# Fitting a nanobody to a polymerase beta nucleotidyltransferase domain

A helix-borne tryptophan is the landmark of this site on a bacterial polymerase beta nucleotidyltransferase domain-containing protein. The binder was a nanobody (VHH), numbered here sequentially along its chain rather than by an antibody scheme. Nothing was measured at the bench: structures and outcomes alike were computed.

Target: MQKKNKKLRLANNALRSIVDRIREGYFPEKIILFGSLSTGKINASSDIDIMVIKKTTKNPWDRMKDIDCFVDHEFPVDFLVYTPSEIKNRIEDGDVFVKDILEHGKIVYEK

Starting nanobody: QVQLQESGGGLVQAGGSLRLSCAASGNIFSIRAMGWYRQAPGKEREFVAAIYRNGSTDYADSVKGRFTISRDNAKNTVYLQMNSLKPEDTAVYYCASLPSSYWGQGTQVTVSS

Modelled complex:
């Protein structure tokens, strides 16, 4: 119990810091938390999983390059960076993974 | 630091196939994405394909449906399966990783008509 509470506190502190840095330096439309931190099922190998929605003409590689400078590596973080139109297209194409994030994920920032 | 080594290039007839490999070594646990770029003589380097830590992929429009990127995490290796090759695909293919934009030395792919 003590160990789980400490890991959750550390993960939440890291999430808050990452969200603030991305919000203030990258200027996204929305940030959504998903995965184990969103459900509270945290274990030793848990990552912070976030989807960032950003209006941009850059390809996904360059988006990842741009956002990396706002994230340190003290807590494991994985990113998905989509444009609003890409989200719409994936929903229309039946992407259940993206649909699940939008339906069950926790919005941690929205313009 | 991350080191990237490409292999699998060569000469192939139009319509043929090749599989490129990119083996990563060094600080591999920091890698968030690996991908392929290509550069033809006299042209700028262009994006081909990427695979991200979460397994999602992205492709340039010119290669969609013909090229497939994949990863073997046990070998720290990314593959580019290139099918239905065209003379326009002739280039030096470079493996790249993020963060910090590490690059391999490149492998030549030549597609003859």
């Amino acid at each position: 119990m003590q160990k789980k509470n400490k890991k959750l506190r550390l993960a939440n502190n890291a999430l808050r810091s990452i969200v603030d840095r991305i919000r203030e330096g990258y200027f996204p439309e929305k940030i959504i938390l998903f995965g184990s931190l969103s459900t509270g099922k945290i274990n030793a190998s848990s990552d912070i999983d976030i989807m960032v929605i950003k209006k941009t003409t850059k390809n996904p590689w360059d988006r990842m390059k741009d956002i990396d400078c706002f994230v340190d590596h003290e807590f494991p973080v994985d990113f998905l960076v989509y444009t609003p139109s890409e989200i719409k297209n994936r929903i229309e194409d039946g992407d259940v993974f993206v649909k699940d994030i939008l339906e069950h994920g926790k919005i941690v920032y929205e313009k | 630091q991350v080191q990237l080594q490409e292999s699998g290039g060569g000469l192939v007839q139009a319509g043929g196939s090749l599989r490129l490999s990119c083996a990563a070594s060094g600080n591999i646990f920091s890698i968030r994405a690996m991908g392929w770029y290509r550069q033809a003589p006299g042209k700028e380097r262009e994006f081909v394909a990427a695979i991200y830590r979460n397994g999602s992929t992205d492709y340039a429009d010119s290669v969609k449906g013909r090229f497939t990127i994949s990863r073997d995490n046990a070998k720290n290796t990314v593959y580019l399966q290139m099918n239905s090759l065209k003379p326009e695909d002739t280039a030096v293919y470079y493996c790249a990783s993020l963060p910090s934009s590490y690059w391999g030395q490149g492998t030549q792919v030549t597609v003859s008509s």

The tryptophan is target W61. In the starting model, binder Y37, F47, A50, A96 and L98 surrounded it, while binder R32 and R53 formed salt bridges with target D68 and D78, respectively. Each variant was built on, and compared with, the best design so far, which I'll call the incumbent. Mutations always refer to the binder.

## 1. S101D

S101, in CDR3, only grazed target K65. The predicted outcome for S101D was a gain of affinity, and it became the incumbent.

The aspartate packed against target K65, formed a salt bridge with it and hydrogen-bonded to W61. A carboxylate probably suited this spot because it could pair with the lysine's charge, as serine could not. Binder F47 also picked up target P60, and the backbone of binder T57 hydrogen-bonded to target R90.

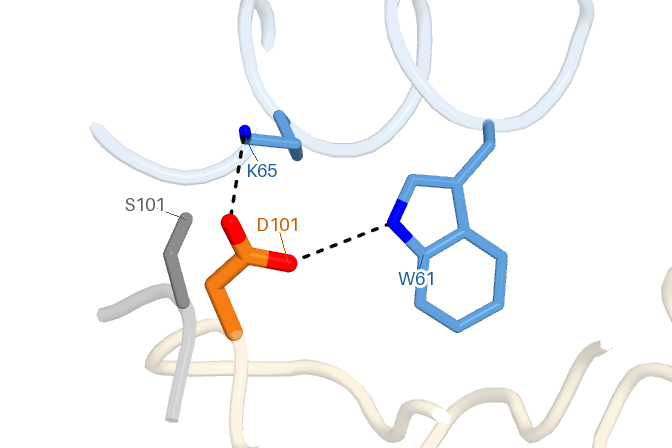
S101D beside target W61 and K65, with the old side chain gray, the new one orange and target residues blue. The close-ups each come from a single predicted structure, whose polar contacts are dashed; the text counts only contacts that most of the models share.

## 2. Y52E/A96V/D101F

Y52 in CDR2 lay against target M64 and L80, A96 in CDR3 against W61, and D101 held W61 and K65. With Y52E/A96V/D101F, the complex was predicted to be far looser than the incumbent's.

No reliable pose emerged. Putting a charge against hydrophobic residues and removing a salt bridge were both plausible costs, but the blame could not be divided among the mutations.

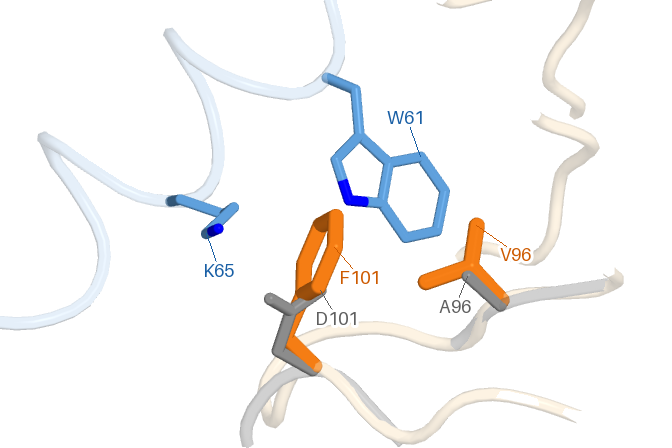
D101F and A96V near target W61 and K65, overlaid on the incumbent's pose.

## 3. S100G

S100, in CDR3, had no consistent contact with the target. The computed effect of S100G on binding was negligible, so the serine stayed.

Glycine made no steady contact either. The hydrogen bond from binder D101 to target W61 disappeared, which suggested that this bond was not essential.

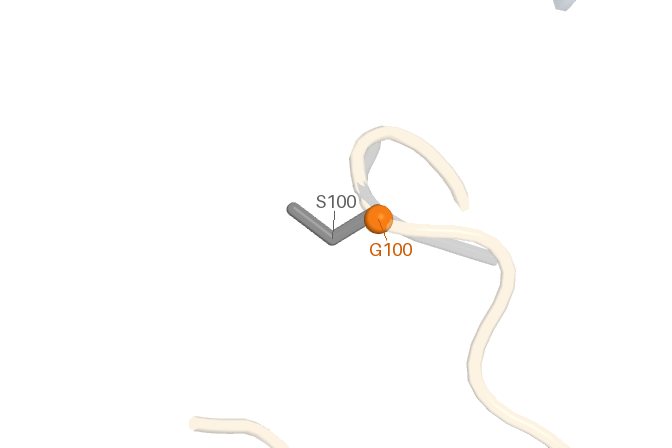
S100G, with no target residue close enough to draw.

## 4. T57V

T57, in CDR2, hydrogen-bonded to target R90 through its backbone. Here was the deal with T57V: it was predicted to bind about the same, and the incumbent stood.

Valine kept the bond. That made sense, since it has nearly threonine's shape and the interaction did not use the side-chain hydroxyl.

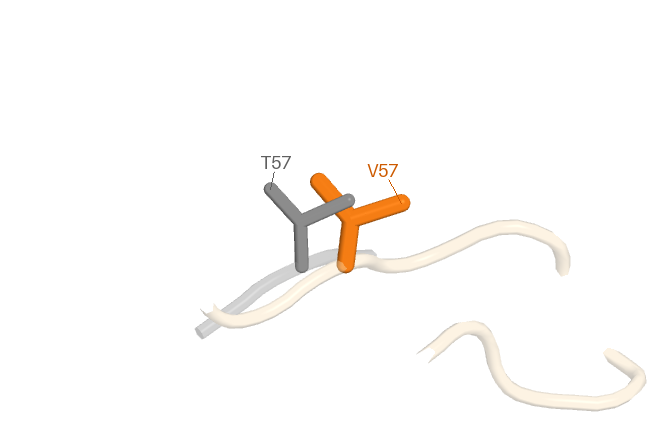
T57V, with no target residue within drawing range.

## 5. P99L

P99, in CDR3, brushed target D68. According to the prediction, P99L made the binder far worse at holding the target, and it was dropped.

The model could not place this variant with confidence. So light a contact hardly explained the loss. Proline restricts the backbone, so it may have been shaping the loop that carried binder L98 and D101.

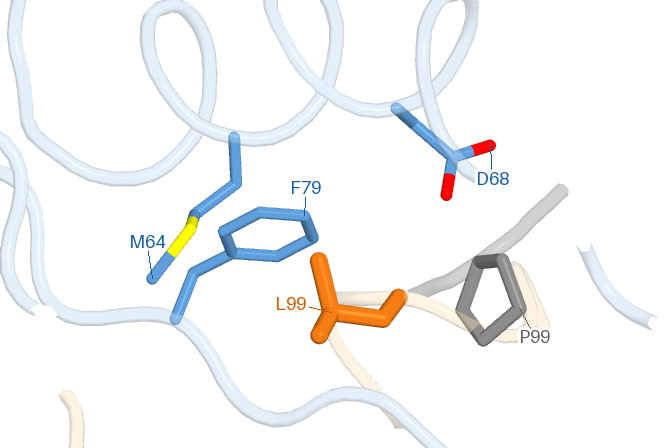
P99L near target M64, D68 and F79.

## 6. G35D

G35, at the end of CDR1, made only glancing contact with target W61. With G35D introduced, the computed verdict was a large impairment, so glycine stayed.

There was no trustworthy pose to inspect. Aspartate may have crowded the tryptophan, and burying an unpaired charge beside it would also be costly.

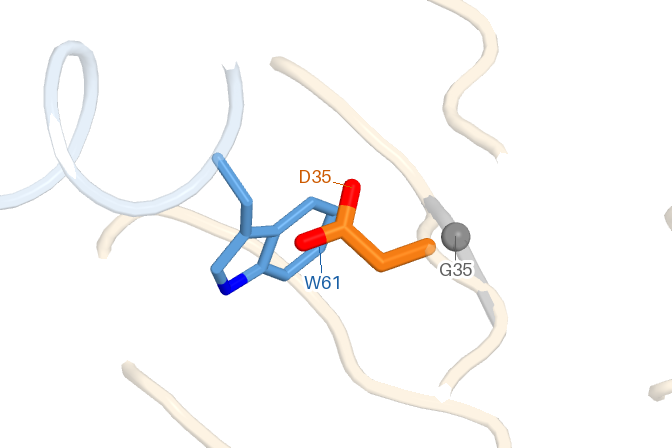
G35D beside target W61, overlaid on the incumbent's pose.

## 7. G35M

G35M gave the same glycine, at the edge of target W61, a flexible and nonpolar side chain. The predicted outcome was a large loss of affinity, and the incumbent was unchanged.

Again the pose was unreliable. Charge could not explain both results, so the simpler inference was that the tryptophan needed the space glycine left empty.

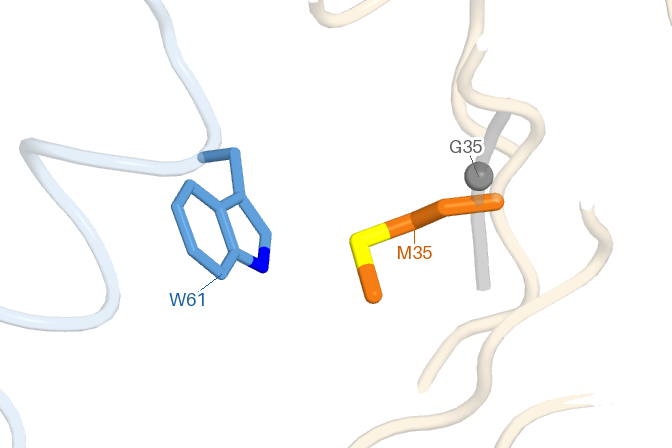
G35M beside target W61.

## 8. N54Y/S56H/D101S

In CDR2, N54 lightly touched target F34, D78, L80 and F97, and S56 skimmed L80, Y82 and F97. D101 was paired with target K65. The complex bearing N54Y/S56H/D101S was predicted to be looser, and it was set aside.

Y54 packed against target F34, D49 and F97 and hydrogen-bonded to D49, while H56 met F97. S101 scarcely reached target K65. Undoing the salt bridge from variant 1 was a likely cost, but the individual effects of the CDR2 mutations remained unknown.

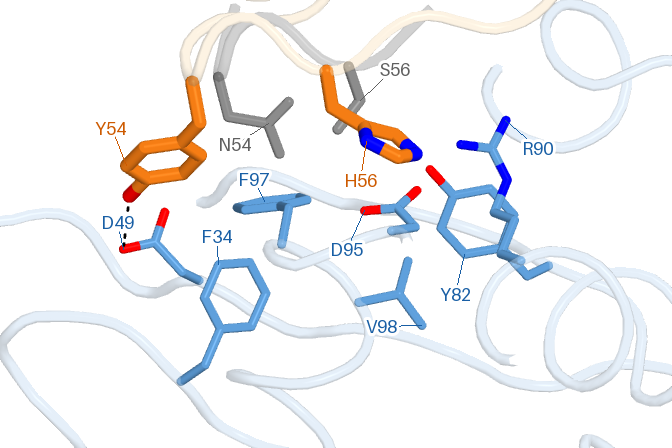
N54Y and S56H among target residues including F34, D49, Y82 and F97.

## 9. N54E

N54E changed only the asparagine that brushed target F34, D78, L80 and F97. Modelled binding was reduced relative to the incumbent, so N54 stayed.

Glutamate packed against target L80 and F97 but found no polar partner. A longer, negatively charged side chain was probably a poor match for a hydrophobic patch bordered by target D78.

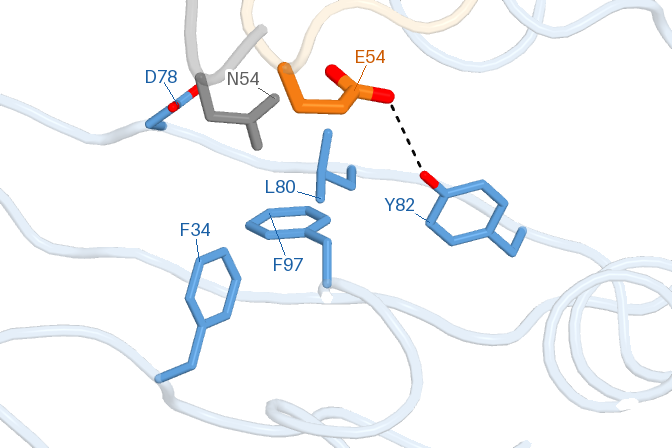
N54E near target F34, D78, L80, Y82 and F97.

## 10. I28T/S56G/T57V

I28, in CDR1, had no steady target contact. S56 skimmed target L80, Y82 and F97, and the T57 backbone bonded to R90. The I28T/S56G/T57V variant was predicted to bind better and took over as incumbent.

The mutated positions kept much the same contacts. However, binder N54 now packed against target F34 and D78, while binder Y37 lost a hydrogen bond to target D62. Glycine may have let the CDR2 turn settle closer. That was only a guess: T57V had been neutral alone, but neither other mutation was isolated.

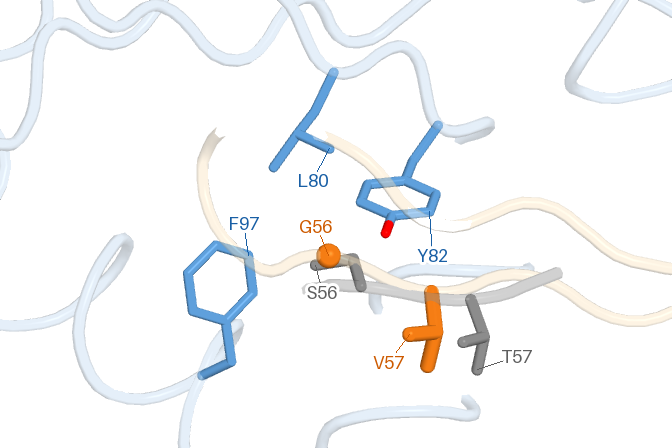
S56G and T57V near target L80, Y82 and F97.

## 11. G35R

G35R placed a long, positively charged side chain where glycine just touched target W61. The prediction made this binder far worse at holding the target, and it was discarded.

No dependable pose was found. Acidic, nonpolar and basic replacements had now fared alike, strengthening the case that the problem was lack of room.

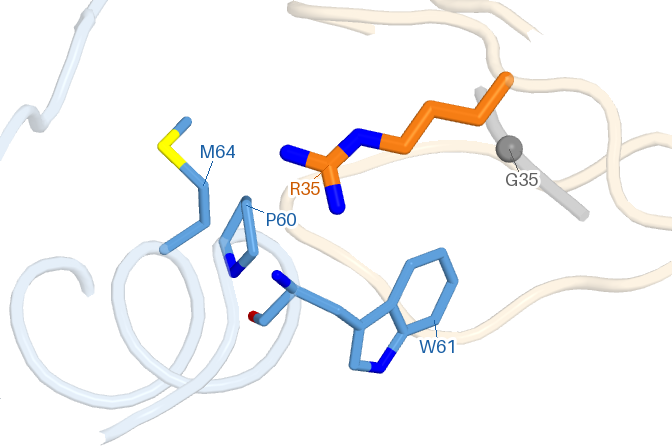
G35R near target P60, W61 and M64.

## 12. A96L

A96 rested against target W61 from the base of CDR3. For A96L, the computed verdict was an improvement, and it became the incumbent.

Leucine also packed against the tryptophan, and binder Y37 regained its hydrogen bond to target D62. The larger nonpolar side chain probably filled spare space beside the indole ring. Positions 35 and 96 thus bordered the same residue but seemed to offer very different amounts of room.

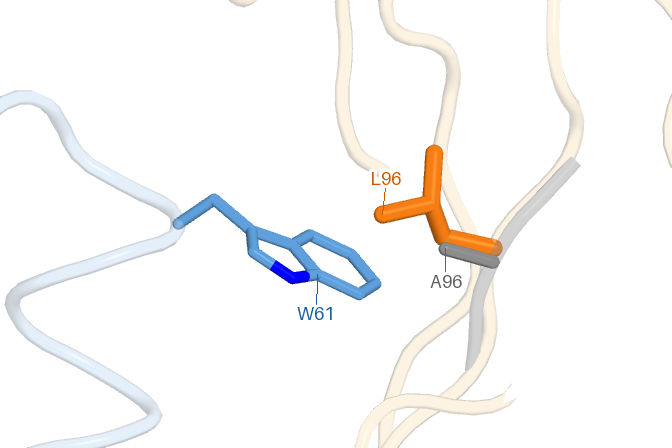
A96L against target W61.

## 13. G56Y

G56 made only faint contact with target L80 and F97. The predicted outcome for G56Y was a loss of affinity, so glycine was retained.

Tyrosine packed against target L80, Y82, R90 and F97 and hydrogen-bonded to R90 and D95. Meanwhile, binder N54 lost its packing against target L80 and its hydrogen bond to the F79 backbone, and binder V57 lost its backbone bond to R90. The ring apparently made its contacts by displacing more useful ones.

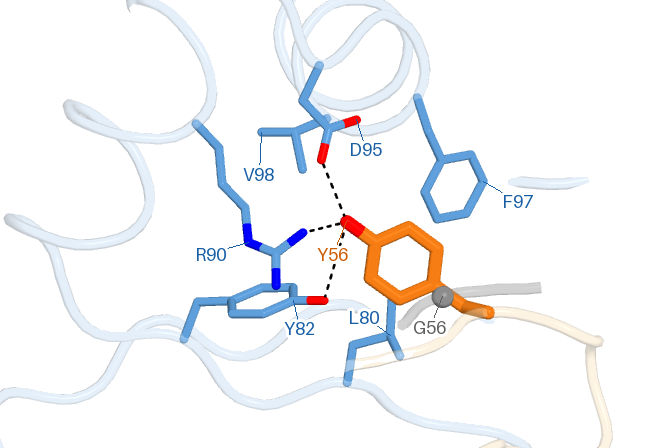
G56Y among target L80, Y82, R90, D95, F97 and V98.

## 14. R32K/L96A/L98S

R32, in CDR1, formed a salt bridge with target D68. L96 lay against target W61, and L98 spanned W61, M64 and K65. The complex with R32K/L96A/L98S was predicted to be far looser, and the incumbent held.

K32 kept the bridge and added contacts with target F79 and the V77 backbone. A96 still touched target W61, and S98 reached W61 and M64 but not K65. Binder P99 gained packing against target M64 and D68, but binder Y37 lost its bond to D62 and binder F47 lost N59 and W61. Shrinking both leucines probably weakened the tryptophan's pocket, though only position 96 had been tested alone.

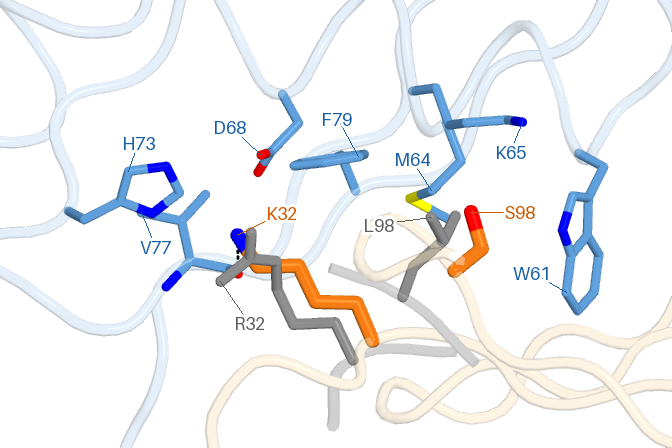
R32K and L98S near target residues including W61, M64, K65 and D68.

## 15. M34W

M34, in CDR1, was in marginal contact with target W61. With M34W, computed binding was comparable to the incumbent's, and methionine stayed.

The new ring made no closer contact. This position usually points into the nanobody core, which could explain why extra bulk added nothing at the interface.

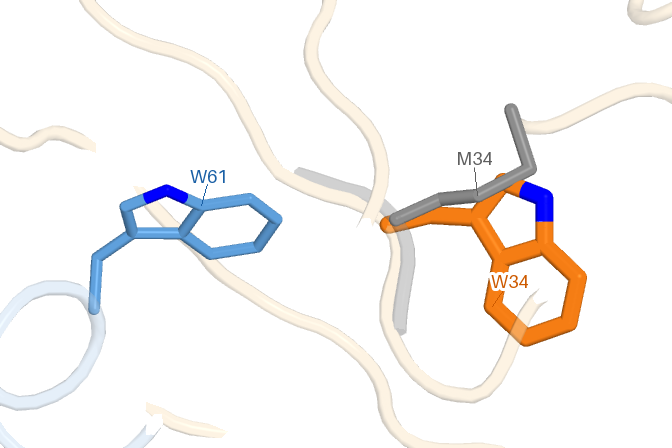
M34W near target W61.

## 16. G55I

G55, in the CDR2 turn, just brushed target F97. The G55I variant was predicted to bind far worse and was not kept.

Isoleucine packed against target D78, F79, L80 and F97, and binder R32 gained contact with F79. But binder N54 lost its packing against target D78 and L80, along with its bond to the F79 backbone. As in variant 13, a bulky replacement for glycine seemed to push the asparagine out of place.

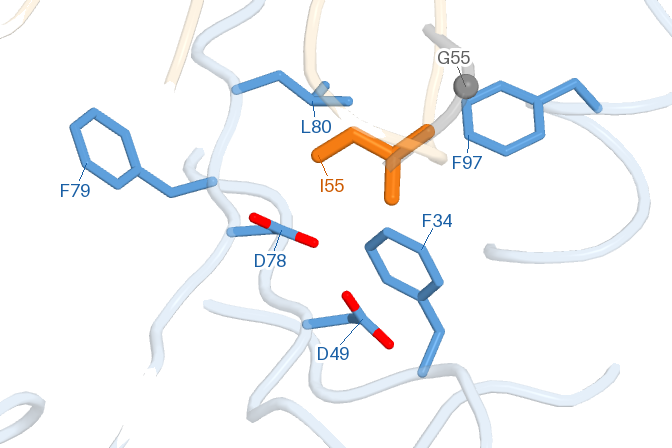
G55I among target F34, D49, D78, F79, L80 and F97.

## 17. R32K

R32K, on its own, swapped the arginine paired with target D68 for lysine. According to the prediction, the binder was no better or worse at holding the target, so arginine stayed.

Lysine preserved the salt bridge and added a hydrogen bond to the target V77 backbone. Either positive side chain apparently sufficed, which pointed to the leucine replacements as the likelier cause of the loss in variant 14.

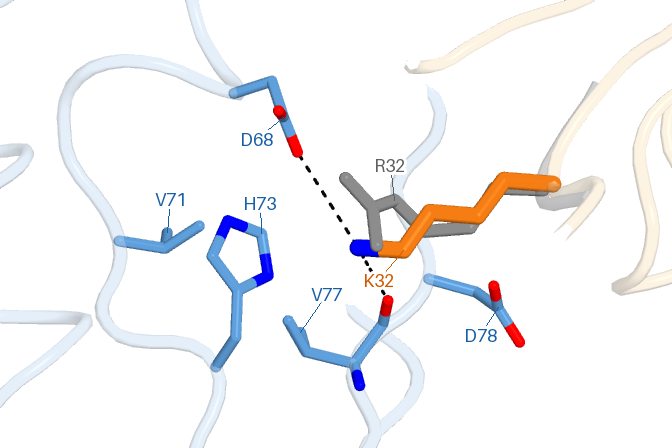
R32K near target D68, V71, H73, V77 and D78.

## What this target wants

The best design came from variant 12 and carried I28T/S56G/T57V/A96L/S101D. Its interface was modelled with confidence, and it was predicted to bind far better than the start.

Final nanobody: QVQLQESGGGLVQAGGSLRLSCAASGNTFSIRAMGWYRQAPGKEREFVAAIYRNGGVDYADSVKGRFTISRDNAKNTVYLQMNSLKPEDTAVYYCLSLPSDYWGQGTQVTVSS

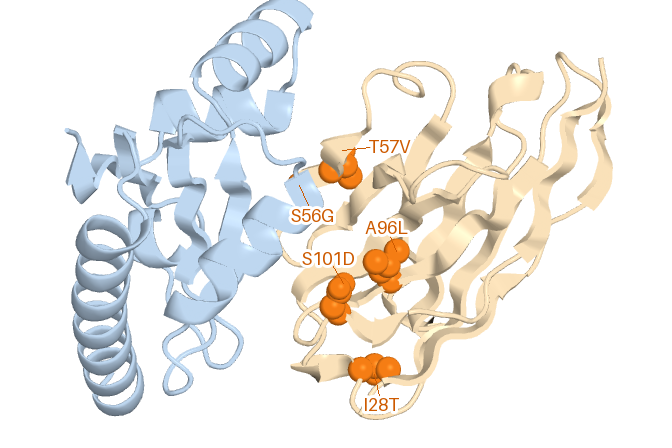
The final complex, with the target pale blue, the binder pale orange and side chains that differ from the start shown as orange spheres.

The predictions favored a snug, largely nonpolar pocket around target W61, built from binder A33, Y37, F47, A50, L96 and L98. Leucine did better than alanine at 96, while every replacement for G35 was heavily penalized. Binder P99 also seemed worth keeping, probably for loop shape.

Around that pocket, they favored complementary charges: aspartate at binder 101 for target K65, and arginine or lysine at binder 32 for target D68. Binder R53 paired with target D78 and binder D58 with target R90, though neither was varied.

In CDR2, the favored arrangement had binder Y52 against target M64 and L80, and a compact, neutral N54 bonded to the target F79 backbone. Glycines followed at binder 55 and 56, and either threonine or valine served at 57.

The changes to avoid, going by these predictions, were added bulk at binder 35, 55 or 56, a negative charge at 54, and shrinking the CDR3 leucines together. New contacts did not pay when they displaced the ones that seated the loop.